# Shaping a minibinder against a bacterial response regulator

Target, a bacterial response regulator: MIVEDELLLADHVTEAVHAMGLDPVGPVGTLEAAIALAETQHLDGALLDVRLRRGMRVYPVVEILWRRRIPFCFMTAYSDDQIEGMPAEAVLRKPLALPALHQAVQALLDQ

Starting minibinder: MDEMLEFMDAVRETGDDELEDAAMFFFGPMQRFRRGKSIKKVKKAAKVLIKILIKKKQYELAEEFIEFMKKELKEYLENQ

The predicted pose of the binder on its target:
Amino acid sequence: MIVEDELLLADHVTEAVHAMGLDPVGPVGTLEAAIALAETQHLDGALLDVRLRRGMRVYPVVEILWRRRIPFCFMTAYSDDQIEGMPAEAVLRKPLALPALHQAVQALLDQ
Amino acid sequence: MDEMLEFMDAVRETGDDELEDAAMFFFGPMQRFRRGKSIKKVKKAAKVLIKILIKKKQYELAEEFIEFMKKELKEYLENQ
Repeated sequence: MIVEDELLLADHVTEAVHAMGLDPVGPVGTLEAAIALAETQHLDGALLDVRLRRGMRVYPVVEILWRRRIPFCFMTAYSDDQIEGMPAEAVLRKPLALPALHQAVQALLDQ
Repeated sequence: MDEMLEFMDAVRETGDDELEDAAMFFFGPMQRFRRGKSIKKVKKAAKVLIKILIKKKQYELAEEFIEFMKKELKEYLENQ
């Protein structure tokens, strides 16, 4: 599942996931659409933007994925959304370089 | 009863953006830890979250989180 509200980035991530031979679910750019997918779809993993339109936090989606035991990885802007000292293992930094995106998706699938 | 979600609910009630972000990011290392991975990284992430809780004078939340993590780490070590 891909949760990203910026159309060009959402298309970039979706194409990369598709090129890996996977079936992308989404992309979706709203909290409501992301919640609906998180509740109803069979998902092997999720890539979550930390903040959606108008600064909305993606946490309601995180709660659902946590309950369902679906692995997820955050996508964050260069420095604004980072918590200093927090391990980057489940965080993918923007701009999303293809090697880093490939590694993050593979790590989700290996869980 | 999911203690991690209860903790996050309490954090969200504070209305503090830094705490809410830190607690949400902590779900990353924690999900891996529940799968038997990355004990070192979850400990590091927990220390960061505790530091922020103390900085924000959330002493009861910090104590509850510390007790939660002690319990989780004890269970992990017993199942090794």

Every structure here is computed, and every reported effect rests on a prediction of the interface rather than a measurement.

## Around the target's Tyr59 and Trp66

Think of L5F/G28P/R32L as a predicted downgrade to binding. Binder Phe5 reaches target Tyr59 but leaves Arg67, while Leu32 cannot keep arginine's salt bridge to target Glu89. Pro28 adds packing, yet binder Met24 slips off target Val58 and Val62. The starting design remains the current lead.

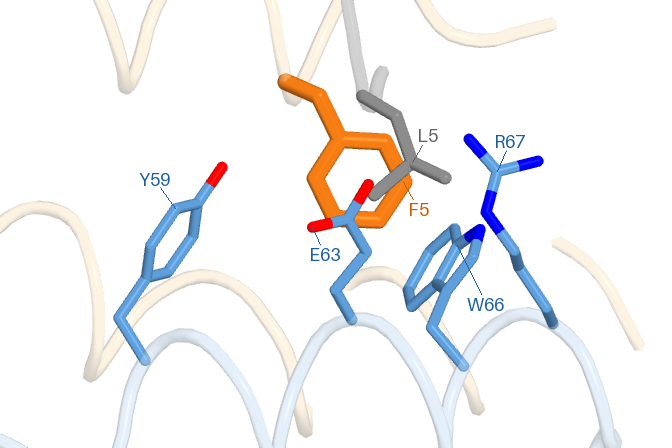
L5F beside target Tyr59, Glu63, Trp66 and Arg67, with the old side chain gray, the new one orange and target residues blue. Each close-up shows one of several predicted models, with close polar atoms joined by dashes; the text follows the consensus of the predictions, so the two can differ.

The F27M/I39P/K41A variant shows improved predicted binding and becomes the current lead. Binder Met27 keeps phenylalanine's partners, target Tyr59, Val62, Trp66 and Phe72, and its flexibility may suit this hydrophobic patch. Ala41 gives up a salt bridge to target Glu89, and Pro39 makes no lasting contact. No replacement can be credited alone.

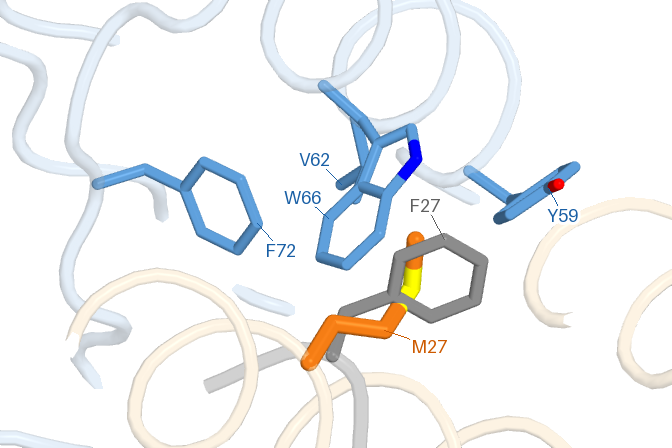
F27M among target Tyr59, Val62, Trp66 and Phe72.

As a result of L5R/M24A/R32K, much of the predicted affinity is lost, so the current lead stands. Binder Leu5 lies against target Glu63, Trp66 and Arg67, whereas arginine only grazes Glu63. Ala24 falls short of target Val58 and Val62. Lys32 preserves the Glu89 salt bridge, so lost hydrophobic packing is the likelier cause.

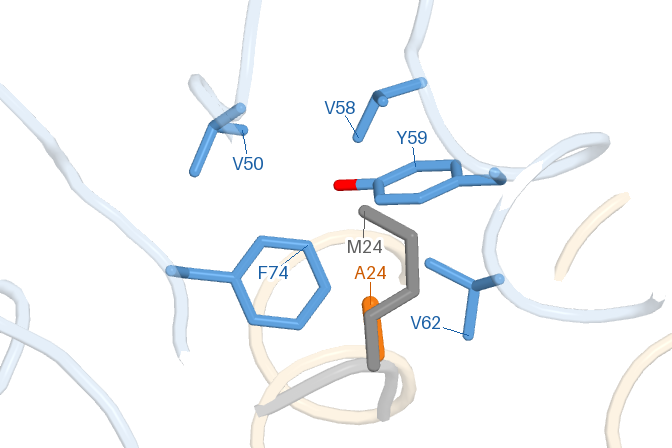
M24A with target Val58, Tyr59, Val62 and Phe74.

Think of M1P/M30L as a predicted upgrade, which carries forward into the current lead. Binder Leu30 rests on target Trp66 as methionine does, and position 1 stays clear of the target. Leucine favors helices and suits an aromatic face, but the contacts do not explain the gain.

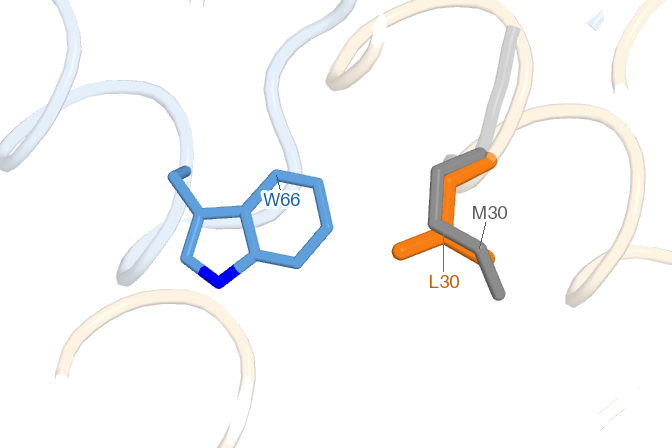
M30L against target Trp66.

## The hydrophobic center and its charged rim

The F25M/K44E variant shows essentially unchanged modelled binding and is set aside. Binder Met25 loses the ring's contacts with target Val50 and Phe74 but keeps Tyr78, Ile83, Met86 and Val91, suggesting that an aromatic is optional here. Position 44 only brushes the target with either charge.

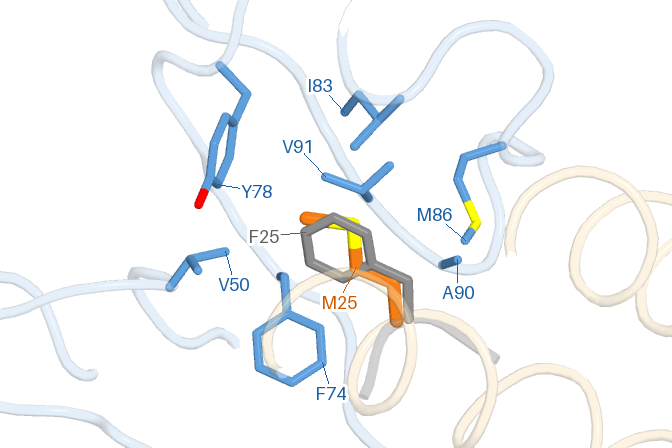
F25M near target Val50, Phe74, Tyr78, Ile83, Met86 and Val91.

With M4E/E20D, predicted affinity falls sharply, and the current lead stays. Binder Glu4 adds a hydrogen bond to target Trp66, and the shorter Asp20 retains the salt bridge to target Arg57. However, binder Met24 and Met27 both lose target Val62, so the cost may lie in loosened central packing.

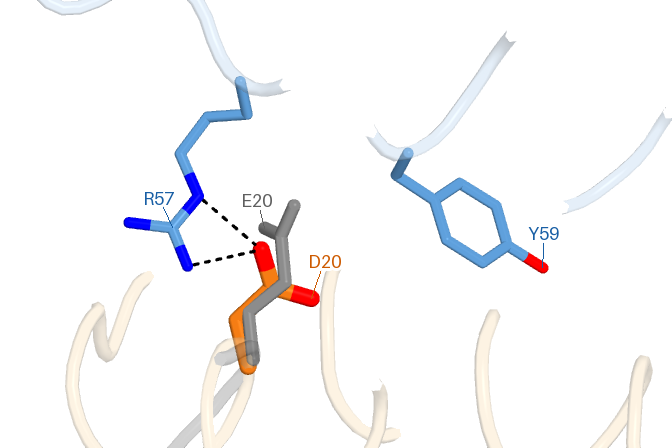
E20D beside target Arg57 and Tyr59.

Think of M8R/A41S/E64A as a predicted downgrade, which is not kept. Binder Arg8 trades methionine's packing on target Tyr59 for a salt bridge to Glu63, and Ser41 adds a hydrogen bond to target Glu89. Ala64 is away from the interface. The new polar bonds apparently fail to repay the lost packing.

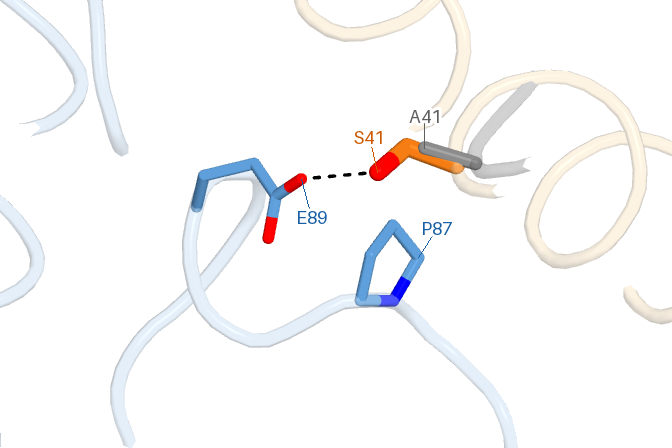
A41S beside target Pro87 and Glu89.

The A22F/F25M/K47I variant shows improved computed binding and becomes the current lead. Where binder Ala22 just skims target Met86, phenylalanine spreads across Tyr78, Gln82 and Ile83. Met25 covers less than the ring it replaces, and Ile47 has no stable partner. Since F25M appeared in a neutral design, the new ring at 22 is the likeliest contributor, though it is not isolated.

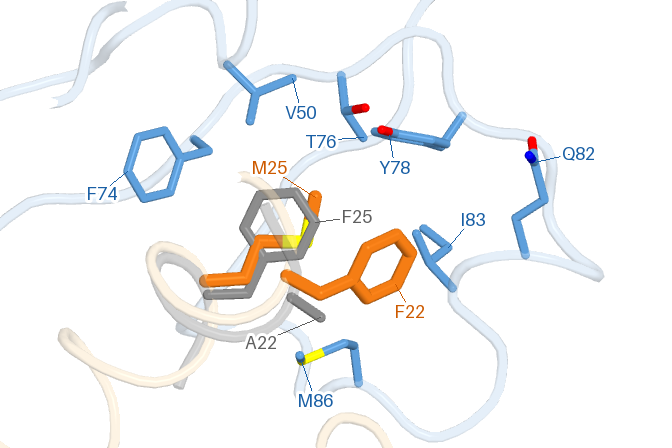
A22F and F25M with target Phe74, Tyr78, Gln82, Ile83 and Met86.

As a result of R12K/F22Y/R32A, predicted affinity is neither gained nor lost, and the current lead stays. Binder Tyr22 leaves target Tyr78 and Ile83 but hydrogen-bonds to the Gln82 backbone, so either aromatic seems workable. Lys12 still lies on target Tyr59, while Ala32 lets go of Glu89 without evident cost.

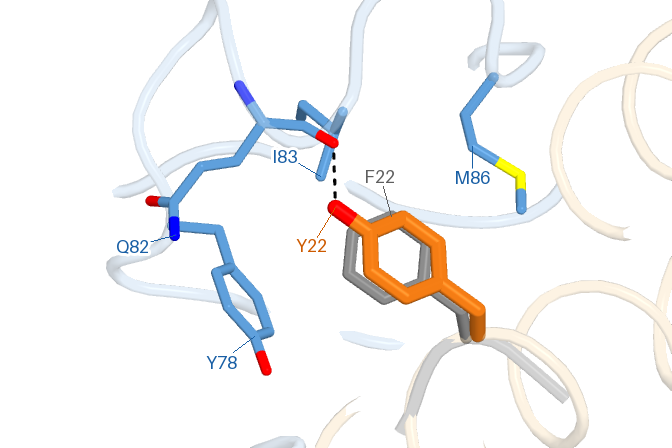
F22Y near target Tyr78, Gln82 and Ile83.

## The Arg57 edge and neighboring surfaces

Think of L19I/K57G as neutral for predicted binding. Neither binder position holds a contact with the target before or after replacement, which fits the outcome. The current lead is retained.

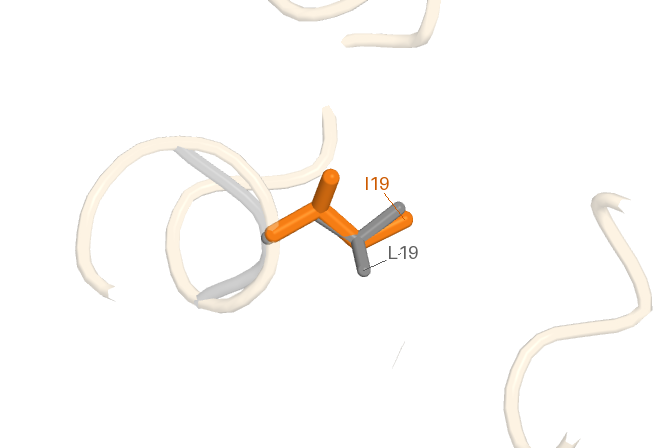
L19I, with no target residue close enough to be drawn.

The D17E/E75A variant shows about the same modelled binding and is not adopted. The longer binder Glu17 shifts its salt bridge from target Arg57 to Arg51, while keeping its packing and backbone hydrogen bond with Arg57. One arginine seems as useful as the other. Ala75 lies outside the interface.

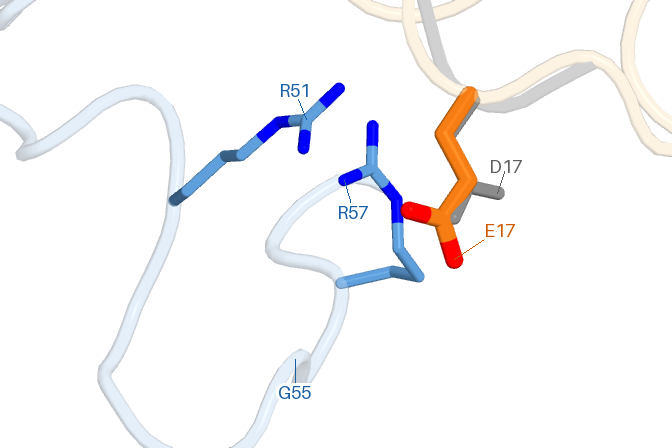
D17E with target Arg51, Gly55 and Arg57.

As a result of M8I/M24F/P29V, a great deal of predicted affinity is lost, and the current lead holds. Binder Ile8 and Val29 keep their target partners, Tyr59 and Ala90, but Phe24 loses Val62, as Ala24 did. Methionine's slender, flexible chain may fit where a rigid ring cannot. Losing proline at 29 could also alter the binder's helix.

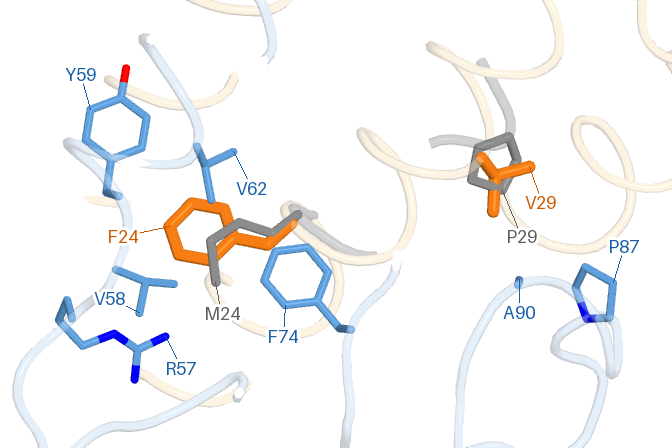
M24F and P29V with target Val58, Tyr59, Val62, Phe74 and Ala90.

Think of R12A/V42A/K44E as another neutral design in the predictions, leaving the current lead in place. Binder Ala12 no longer reaches target Tyr59, and binder Asp17 loses its hold on target Arg57, so these rim contacts appear dispensable. Position 42 stays clear of the target, and 44 remains marginal.

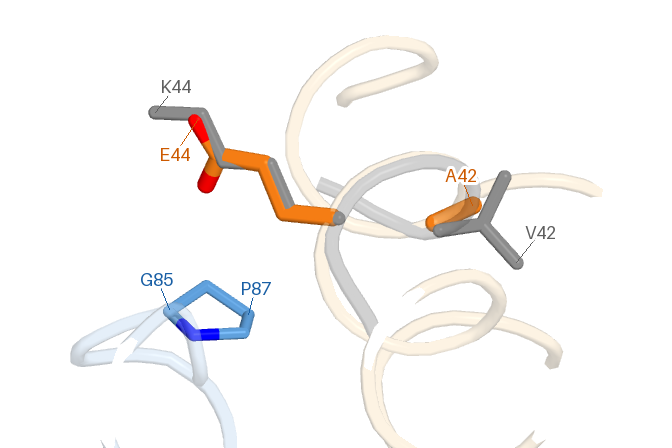
K44E and V42A with target Gly85 and Pro87.

The R12F/F26Y/P29K variant shows greatly reduced predicted binding and is dropped. Binder Phe12 adds packing on target Arg57, Lys29 adds Pro87, and Tyr26 loses only a glancing touch on Met86. Binder Asp17 swings toward target Arg51, and Glu18 leaves Tyr78. These shifts hardly explain so large a fall, which might reflect helix shape once Pro29 is gone.

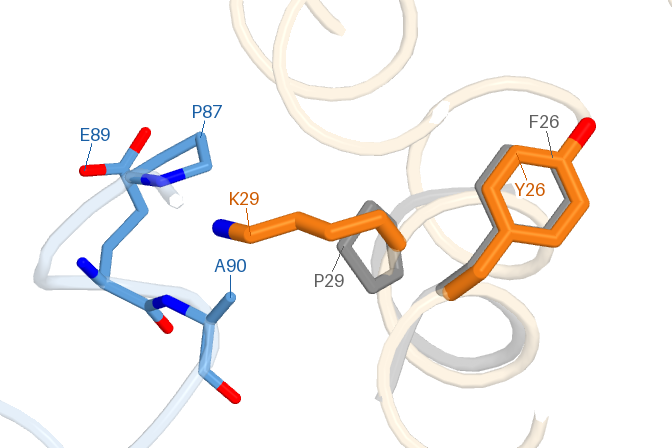
P29K and F26Y with target Pro87, Glu89 and Ala90.

With D17E/K40E/K44E, predicted affinity is neither gained nor lost, so the current lead continues. Binder Glu17 again pairs with target Arg51. The charge reversals at binder positions 40 and 44 make little or no contact, which probably explains their tolerance.

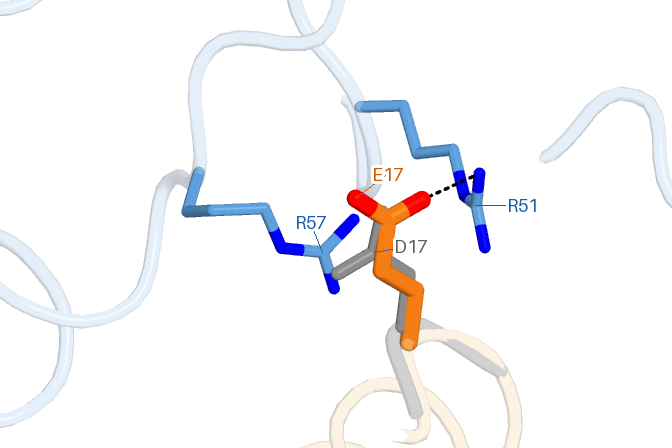
D17E beside target Arg51 and Arg57.

Think of E18D/K37L/A45E as a predicted downgrade, which is not carried forward. Binder Asp18 gains a salt bridge to target Arg51 and a hydrogen bond to Tyr78, but Leu37 forfeits lysine's hydrogen bond to the target's Asp110 backbone. Glu45 puts a charge against nonpolar target Met86 and Pro87, and binder Val48 loses Met86. Either drawback could outweigh the new bonds.

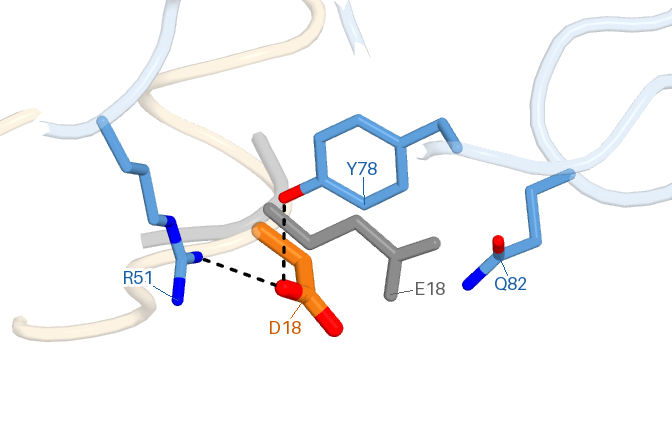
E18D near target Arg51, Tyr78 and Gln82.

## The whole interface

The best design overall carries M1P/A22F/F25M/F27M/M30L/I39P/K41A/K47I. Its predicted binding is far better than that of the start, with a confidently modelled interface.

Final minibinder: PDEMLEFMDAVRETGDDELEDFAMMFMGPLQRFRRGKSPKAVKKAAIVLIKILIKKKQYELAEEFIEFMKKELKEYLENQ

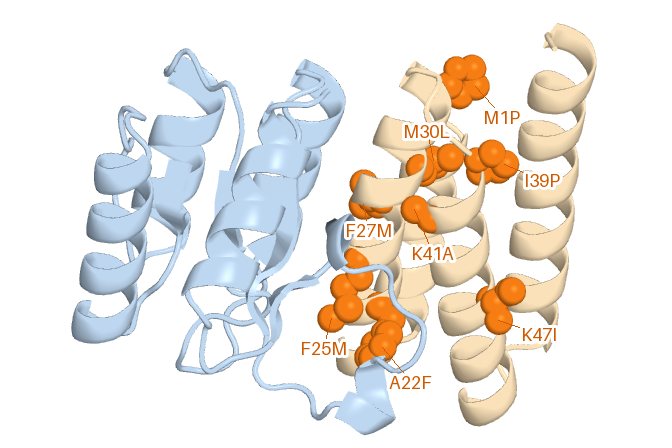
The final complex, with the target pale blue, the binder pale orange and side chains that differ from the start as orange spheres.

The predictions favor a hydrophobic center on the binder's second helix: flexible Met24 and Met27 against target Tyr59 and Val62, Leu30 on target Trp66, and methionine or phenylalanine at 25 toward target Met86 and Val91. They also favor an aromatic at binder position 22, beside target Gln82. Binder Leu5 and Met8 extend the packing over target Trp66 and Tyr59.

At the rim, binder acids at 17, 20 and 21 complement target Arg51 and Arg57, with either acid tolerated at 17. Binder positions 12, 32 and 44 appear forgiving.

The predictions argue against shrinking or enlarging binder Met24, replacing Pro29, or putting charges at 4, 5, 8 and 45, although each was tried only alongside other replacements. Above all, they favor preserving the packing on target Val62 over adding polar bonds at the edges.